# Fitting an antibody to the strands and loops of a biotin attachment protein

How does an antibody grip a surface made largely of small and aliphatic residues, with polar backbone running between them? It has to cover nonpolar atoms without cutting polar ones off from hydrogen-bond partners. That is the problem this site poses on a biotin attachment protein from Comamonadaceae.

Target sequence: MTDITLAAEAWEGVDAAVEALVDKWLVQAGDTVRAGQPLANVVLVKSSQEITAPADGRIAQILVPAGGTFARGKPVATLA

Starting antibody Fv: VH: QVQLVQSGAEVKKPGASVKVSCKASGYTFTGYPINWVRQAPRQGLEWMGMILPSTAITRYAQKFKDRVTMTRDTSTSTVYMELSSLRSEDTAVYYCARVDDDLPAYALGYWGQGTLVTVSS VL: DIVMTQTPLSLSVTPGQPASISCRSSESLLPNPDNSYLYWYLHKPGQPPQLLIYLGSRRVSGVPDRFSGSGSGTDFTLKISRVEAEDVGVYYCMQNRDLPMTFGGGTKVEIK

The two are predicted to dock like this:
């Protein structure tokens, strides 16, 4: 099980208290994905960001649904 | 304890606007989106949109996008929902709601008491 | 938008008898019944909606065990094994896989 997070680079210059918003998931739990594949569109401080797969695998669980927010470093999904 | 307290009932004429307030307490106001859901007598429940108070980012359902505006005042921990160009079908009880983050699902679990808005000529 | 279709529109149930409410989504909410993006609410007059079931089948603490949710993908069911007077109201399914969150049209449950 590997945690899926928004890459640390996206958070550079962002206040530690700010959370990102999940706009849309591009995959579902159970989907097979490849490293680098876009998984979700998110919004952080009015900029659009993508969350991508860190490795090949299968999406085990979506932890933050569309409309949910998450802090820096928090897992939004898991990869098996 | 999380509380969401809304402004009182309103009676409006078609074409007018209404602005409903939702005052939050018992948690860190800026950390959670506030969602707006309405219940019309014949239409059921409908999600209208949400605002994240820390940044004022909004997301609106397409149906309301051109008529709804959500704002917040962090100094009073209050969110506002304004619906313009009112029609008779906008007669509904309007709820503000927050996710229950004790559940792993981001379900809406904390609700305001509701605000009846009546649109009649 | 994901369309949620509930059947029936209303139920008139003899006290102590079971009730079953169906919800269908226009898109898959999850292939796995334990983690579907599907929720059941009860809306009683004069009260805000009350969450009963989350993630398709999980009962909120304090909700009686006569309520059960099942299903996956696009087909979901809420069952009440023995309807009681306090169960009267309008039941809604809801999805939060995508924005906008969308609700079913509602099922009114009454005691006959």
């Amino acid at each position: 099980m590997t945690d899926i997070t928004l890459a640390a680079e996206a958070w550079e210059g962002v206040d530690a208290a700010v959370e990102a918003l999940v706009d849309k998931w591009l995959v579902q739990a159970g989907d097979t994905v490849r490293a680098g594949q876009p998984l979700a569109n998110v919004v952080l401080v009015k900029s659009s960001q993508e969350i991508t797969a860190p490795a090949d695998g299968r999406i085990a669980q979506i932890l933050v649904p569309a409309g949910g927010t998450f802090a820096r470093g928090k897992p939004v999904a898991t990869l098996a | 304890q999380v509380q969401l307290v809304q402004s009182g009932a309103e009676v409006k004429k078609p074409g007018a606007s209404v602005k409903v307030s939702c005052k939050a307490s018992g948690y860190t106001f800026t950390g959670y989106p506030i969602n707006w859901v309405r219940q019309a007598p014949r239409q059921g429940l409908e999600w209208m949109g949400m605002i994240l108070p820390s940044t004022a980012i909004t997301r609106y359902a397409q149906k309301f996008k051109d008529r709804v505006t959500m704002t917040r005042d962090t100094s009073t921990s209050t969110v506002y929902m304004e619906l313009s160009s009112l029609r008779s079908e906008d007669t509904a009880v309007y709820y503000c709601a927050r996710v229950d983050d004790d559940l792993p699902a981001y379900a809406l679990g904390y609700w305001g008491q509701g605000t009846l808005v009546t649109v009649s000529s | 938008d994901i369309v949620m279709t509930q059947t029936p529109l209303s139920l008139s149930v003899t006290p102590g008898q079971p009730a079953s409410i169906s919800c269908r989504s226009s898109e898959s909410l999850l292939p796995n019944p334990d983690n579907s993006y599907l929720y059941w609410y009860l809306h009683k007059p004069g009260q805000p909606p009350q969450l009963l079931i989350y993630l398709g089948s999980r009962r909120v603490s304090g909700v009686p065990d006569r309520f059960s949710g099942s299903g996956s993908g696009t087909d979901f069911t809420l069952k009440i094994s023995r309807v009681e007077a306090e169960d009267v109201g309008v039941y809604y399914c809801m999805q939060n896989r995508d924005l906008p969150m969308t609700f079913g049209g509602g099922t009114k449950v009454e005691i006959k």

All structures here are computer models, and the binding effects are predicted from them, not measured. Antibody residues are marked heavy or light and numbered sequentially along each chain. Each mutant is built on the best design so far and compared with it.

## Light CDR-L1 and the target strand

The first replacement is light P31->Q, at a proline that rests against target A29. The modelled interaction gets much stronger, and this becomes the best design so far. Light Q31 forms a main-chain hydrogen bond with the backbone of target I62, and neighbouring light N32 gains a hydrogen bond to target Q61. Proline has no amide hydrogen and restricts the backbone, so removing it probably lets the loop pair with the target strand.

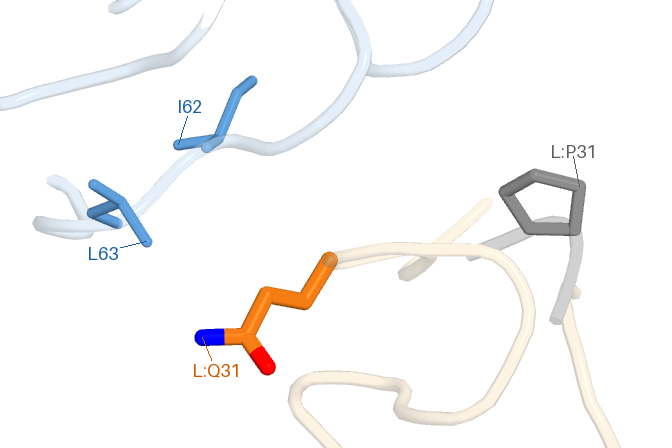
Light P31->Q near target I62 and L63, with the old binder laid onto the new pose, the old side chain gray, the new one orange and target residues blue. These views use one predicted model apiece and draw its polar contacts as dashes; only those that persist from model to model count as bonds in the text.

Light Y37->F removes the hydroxyl from a tyrosine that now hydrogen-bonds to the backbone of target I62 and leans on target P65. This is predicted to stabilize the complex and is carried forward. The phenylalanine lies against both target residues, which suggests that nonpolar fit is worth more here than the hydrogen bond.

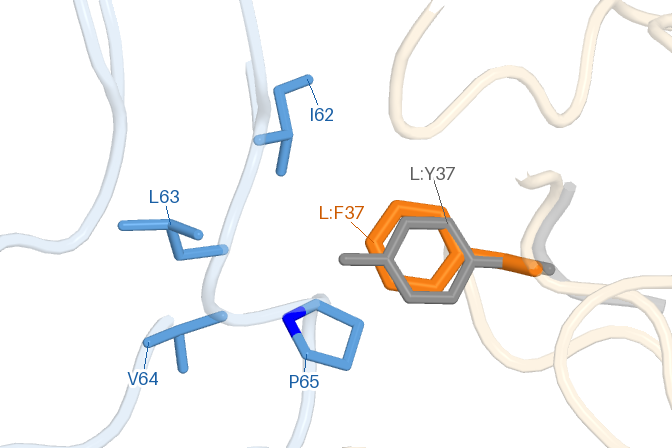
Light Y37->F beside target I62, L63, V64 and P65.

## Around the target's P65 loop

In CDR-L3, light L99->Y replaces a leucine covering target A66 and G67. The mutant is expected to be a much weaker binder, so leucine stays. Tyrosine covers the same residues, but heavy M50, L52 and I57 lose their contacts with target G67, T69 and V43 respectively, while heavy T55 meets target K46. The larger ring may shift how the heavy chain sits on the target.

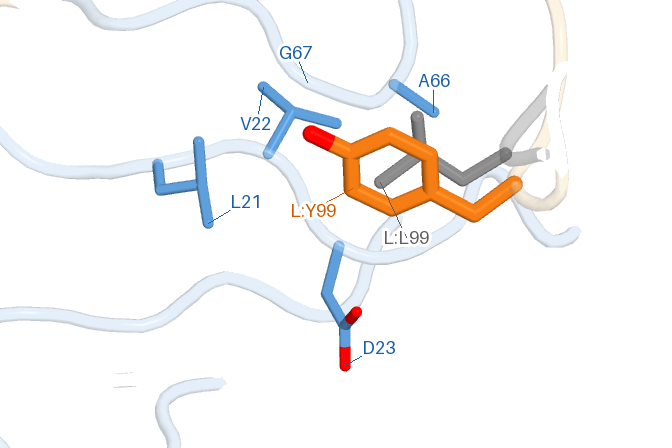
Light L99->Y with target L21, V22, D23, A66 and G67.

Light F37->L exchanges the ring lying against target I62 and P65 for a branched side chain. The modelled interaction gets weaker, and phenylalanine is retained. Leucine only grazes target P65 and no longer reaches I62. Being hydrophobic is apparently not enough without the ring's reach and broad face.

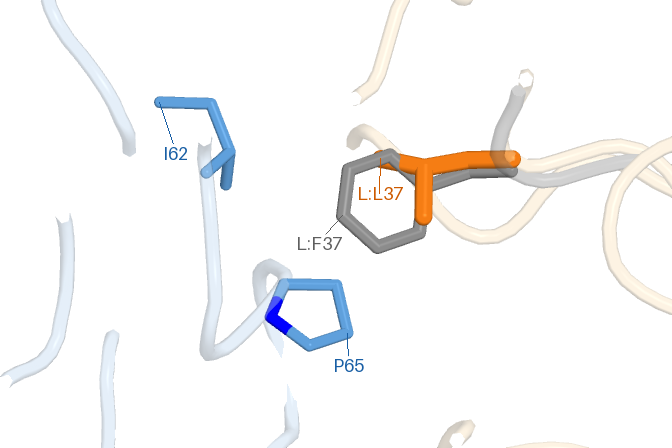
Light F37->L next to target I62 and P65.

Heavy Y106->L and light N96->Y come together. The CDR-H3 tyrosine spans target V64, P65 and G68 and hydrogen-bonds to the backbone of target T69, while the asparagine touches target P65. The pair is predicted to destabilize the complex and is dropped. Heavy L106 keeps only target P65, and light Y96 contacts target G67 and bonds to its backbone. Losing the heavy tyrosine plausibly outweighs that gain, though the two effects cannot be separated.

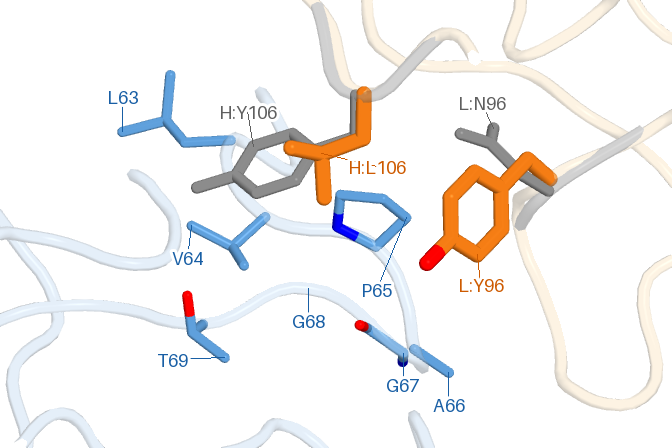
Heavy Y106->L and light N96->Y along target residues L63 to T69.

Light D98->E lengthens an acidic side chain that only brushes target A66. Predicted binding is about the same, so aspartate remains. Glutamate is just as peripheral, and a backbone hydrogen bond between light R97 and target A66 disappears without evident cost.

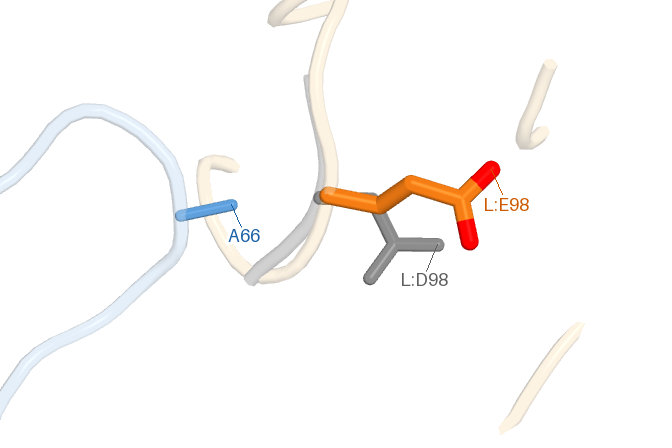
Light D98->E beside target A66.

The next mutant combines heavy Y106->T, at the tyrosine stretching from target V64 to T69, with light D98->P, at the fringe of target A66. The modelled interaction gets much weaker, and neither replacement is kept. Threonine contacts only target P65, while proline still skims target A66. The lost ring and hydrogen bond are the likely cause, although proline could also strain CDR-L3.

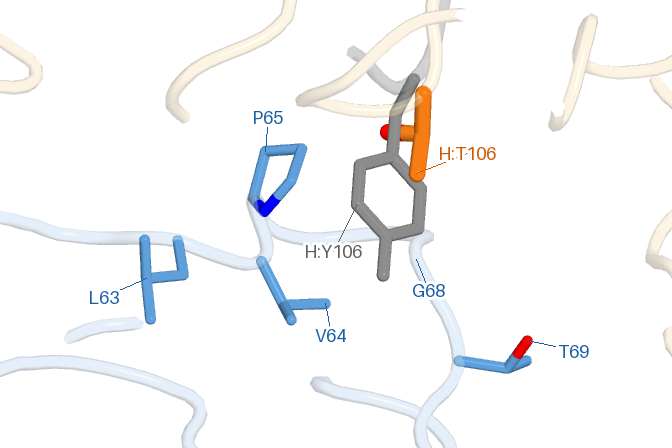
Heavy Y106->T with target L63, V64, P65, G68 and T69.

## The light-chain loops and heavy CDR-H1

Light R58->N alters a CDR-L2 arginine with no lasting contact to the target. The mutant is expected to bind about as well and is not adopted. Asparagine makes no stable contact either, so the charge here seems to matter little.

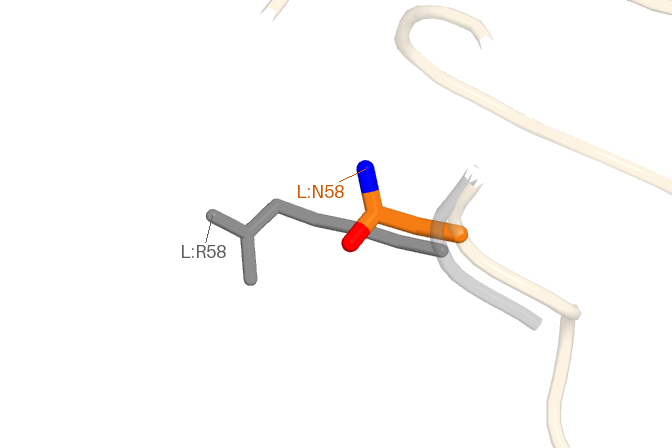
Light R58->N, with no target residue close enough to draw.

In CDR-H1, heavy P33->V replaces a proline seated against target T69. The predicted stability of the complex hardly moves, and proline stays. Valine makes glancing contact with target L21, G67 and T69, perhaps an even trade for proline's closer fit.

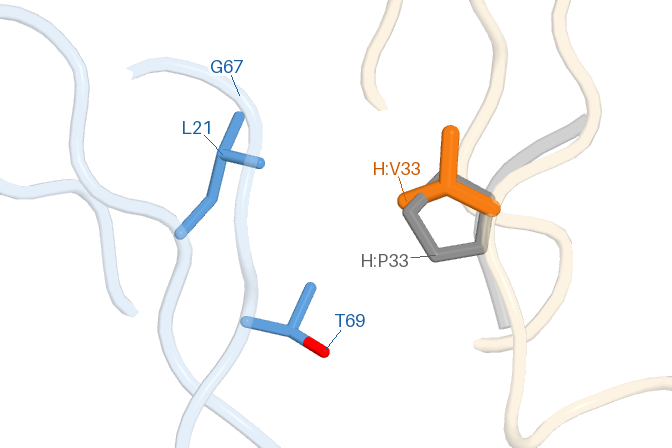
Heavy P33->V near target L21, G67 and T69.

Light Q31->Y changes a glutamine that, in the best design so far, bonds to the backbone of target I62 through both its main chain and its side chain. The result is expected to be a weaker binder, so glutamine is kept. Tyrosine preserves the main-chain bond and rests on target I62 and L63, but the side-chain bond is gone. Added nonpolar contact apparently does not make up for the amide's interaction with the strand.

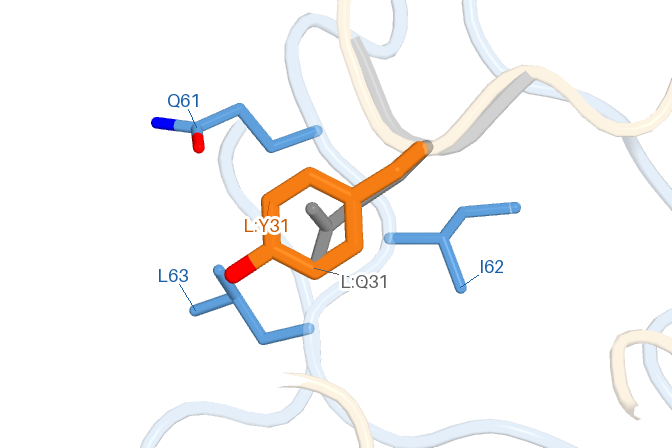
Light Q31->Y alongside target Q61, I62 and L63.

Further along CDR-L1, light N35->S shortens a residue that has no regular partner on the target. The modelled interaction is essentially unchanged, and asparagine remains. Serine finds no partner either, consistent with a position outside the interface.

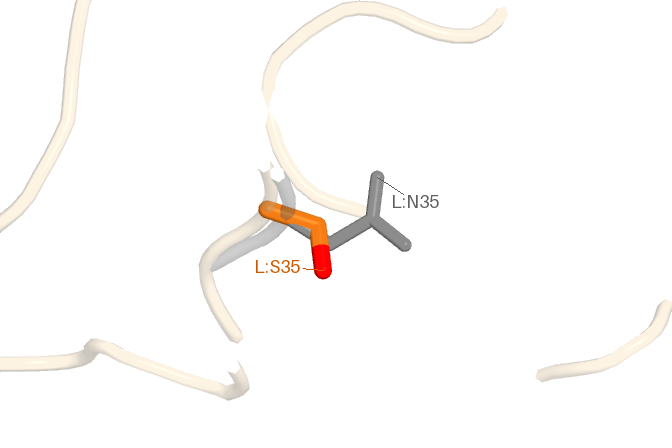
Light N35->S, with no target residue near enough to show.

Light L30->Y puts a ring where leucine only just reaches target A29. Expected binding stays level, and the replacement is not carried forward. Tyrosine sits more firmly on target A29, but light Q31 loses its main-chain bond to target I62. The gain and the loss may cancel.

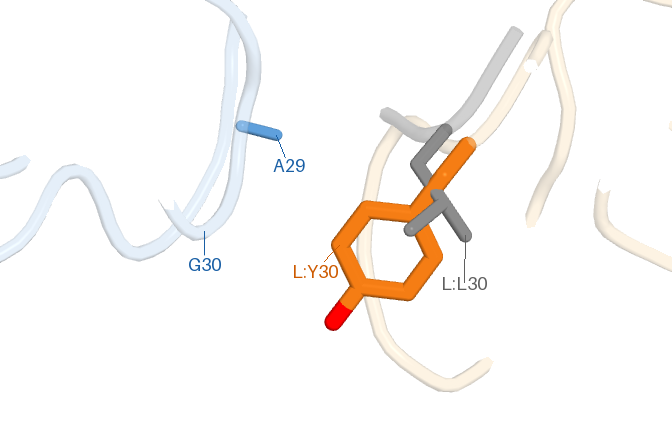
Light L30->Y by target A29 and G30.

Heavy G31->K is paired with light R97->G. The glycine lightly touches target E19 and T69, and the arginine shares a backbone hydrogen bond with target A66. Together they are predicted to leave stability much as it was, and neither is kept. Heavy K31 stays marginal and light G97 loses the bond, while light D98 gains a salt bridge to target K24 and heavy T55 meets target V45. These shifts may offset one another.

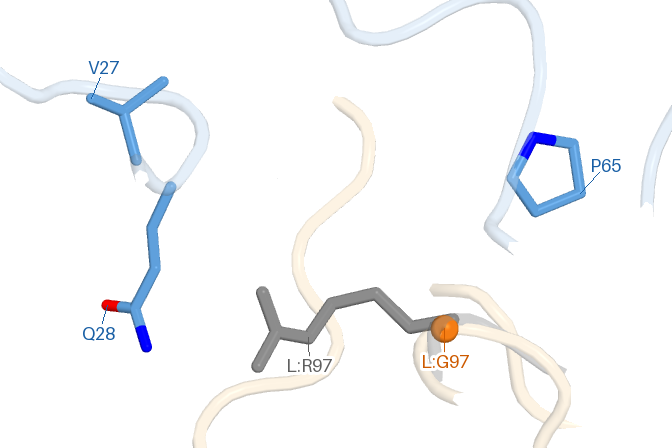
Light R97->G with target V27, Q28 and P65.

## The heavy-chain side of the interface

Heavy I57->E introduces a charge in CDR-H2, where isoleucine lies against target V43. The modelled interaction is about as strong as before, and isoleucine stays. Glutamate maintains that contact, probably through its methylene groups, and heavy R59 now also leans on target L21.

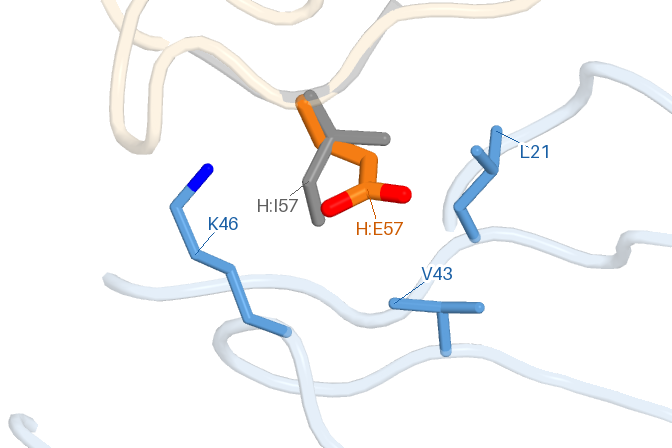
Heavy I57->E near target L21, V43 and K46.

Heavy P33->I puts a bulkier residue in place of the proline on target T69. No real change in binding is predicted, so proline is again retained. Isoleucine makes the same contact. Taken with valine, this suggests that the position accepts several aliphatic shapes.

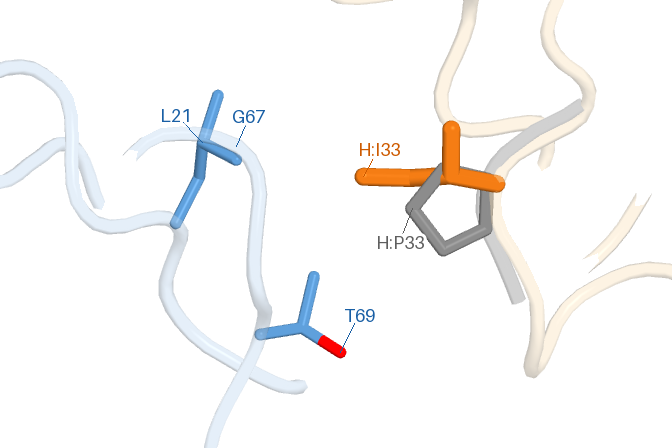
Heavy P33->I facing target L21, G67 and T69.

Heavy S54->A and heavy A105->G trim residues in CDR-H2 and CDR-H3, neither in consistent contact with the target. The pair is predicted to stabilize the complex, and both join the best design so far. Heavy G105 grazes target P65 and heavy A54 remains out of contact, while heavy L52 settles against target L21 and light L30 against target A29. Direct contacts at the replaced positions do not explain the gain. The loops may seat differently, but neither replacement can be credited alone.

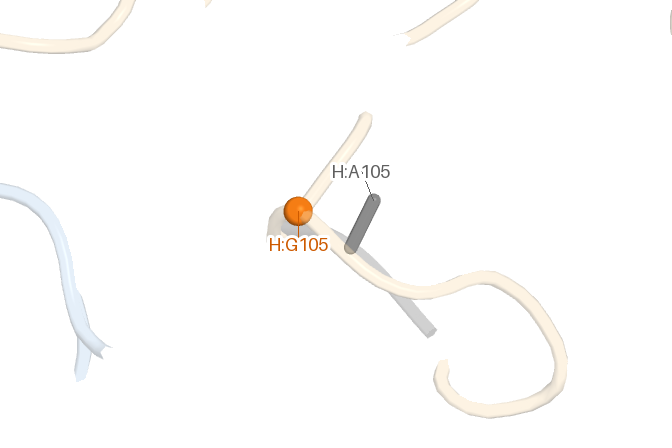
Heavy A105->G, with no target residue within drawing range.

Heavy R59->G and heavy Y106->L replace the arginine salt-bridged to target D23 and the tyrosine lying across the target's P65 loop. This mutant is expected to be a much weaker binder and is set aside. The salt bridge vanishes, leucine holds only target P65, and light L30 leaves target A29. New contacts from light S28, N96 and D98 to target Q28, A66 and K24, respectively, do not compensate. Both replacements probably remove useful anchors, though their shares are unknown.

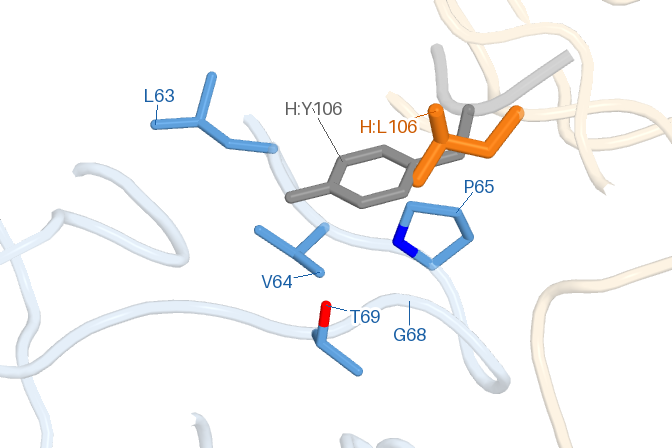
Heavy Y106->L against target L63, V64, P65, G68 and T69.

Heavy M50->H swaps a methionine resting on target G67 for a polar ring. The modelled interaction gets weaker, so methionine stays. Histidine still touches target G67, but heavy L52 loses target L21. A flexible, nonpolar side chain probably fits this spot more easily.

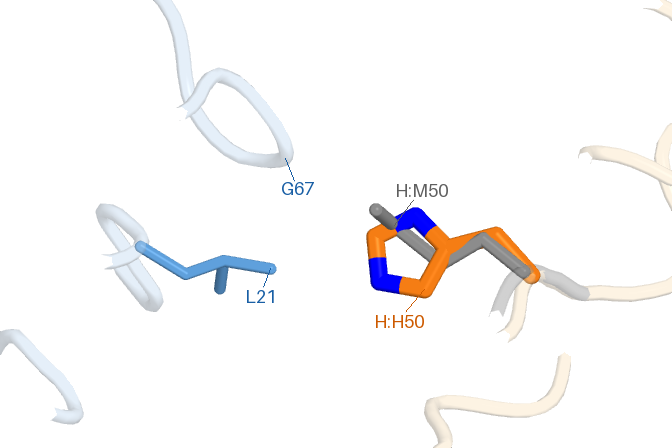
Heavy M50->H beside target L21 and G67.

## The interface as a whole

The best design overall carries light P31->Q, light Y37->F, heavy S54->A and heavy A105->G. It is expected to be a much stronger binder than the start, and its interface is modelled with confidence.

Its sequence: VH: QVQLVQSGAEVKKPGASVKVSCKASGYTFTGYPINWVRQAPRQGLEWMGMILPATAITRYAQKFKDRVTMTRDTSTSTVYMELSSLRSEDTAVYYCARVDDDLPGYALGYWGQGTLVTVSS VL: DIVMTQTPLSLSVTPGQPASISCRSSESLLQNPDNSFLYWYLHKPGQPPQLLIYLGSRRVSGVPDRFSGSGSGTDFTLKISRVEAEDVGVYYCMQNRDLPMTFGGGTKVEIK

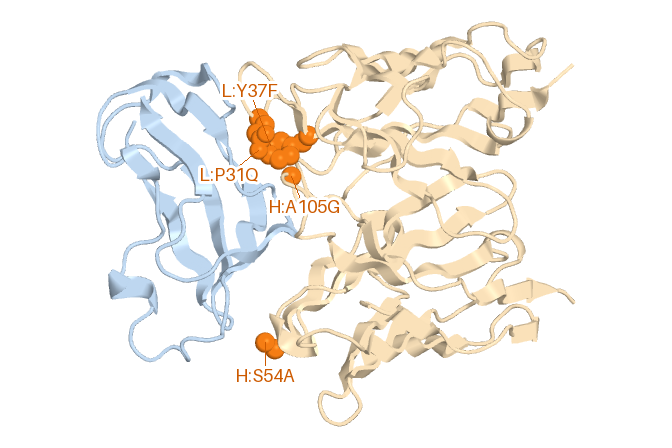
The whole final complex, with the target pale blue, the binder pale orange and side chains that differ from the start as orange spheres.

The predictions favor a binder that hydrogen-bonds to the target's backbone while fitting closely around its P65 loop. On the light chain, that means glutamine at 31 to pair with target I62, phenylalanine at 37 against target I62 and P65, and leucine at 99 over target A66 and G67.

On the heavy chain, they favor flexible, nonpolar methionine at 50 and the small pair of alanine at 54 and glycine at 105. They also support tyrosine at 106, reaching the backbone of target T69, and arginine at 59, opposite target D23, although both are changed only in double mutants. The replacements tried at heavy 31, 33 and 57 and light 30, 35, 58 and 97 make little predicted difference.

The choices to avoid, by these predictions, are proline or tyrosine at light 31, a hydroxyl or a shorter side chain at light 37, a bulky ring at light 99, histidine at heavy 50, and combinations that shrink heavy Y106.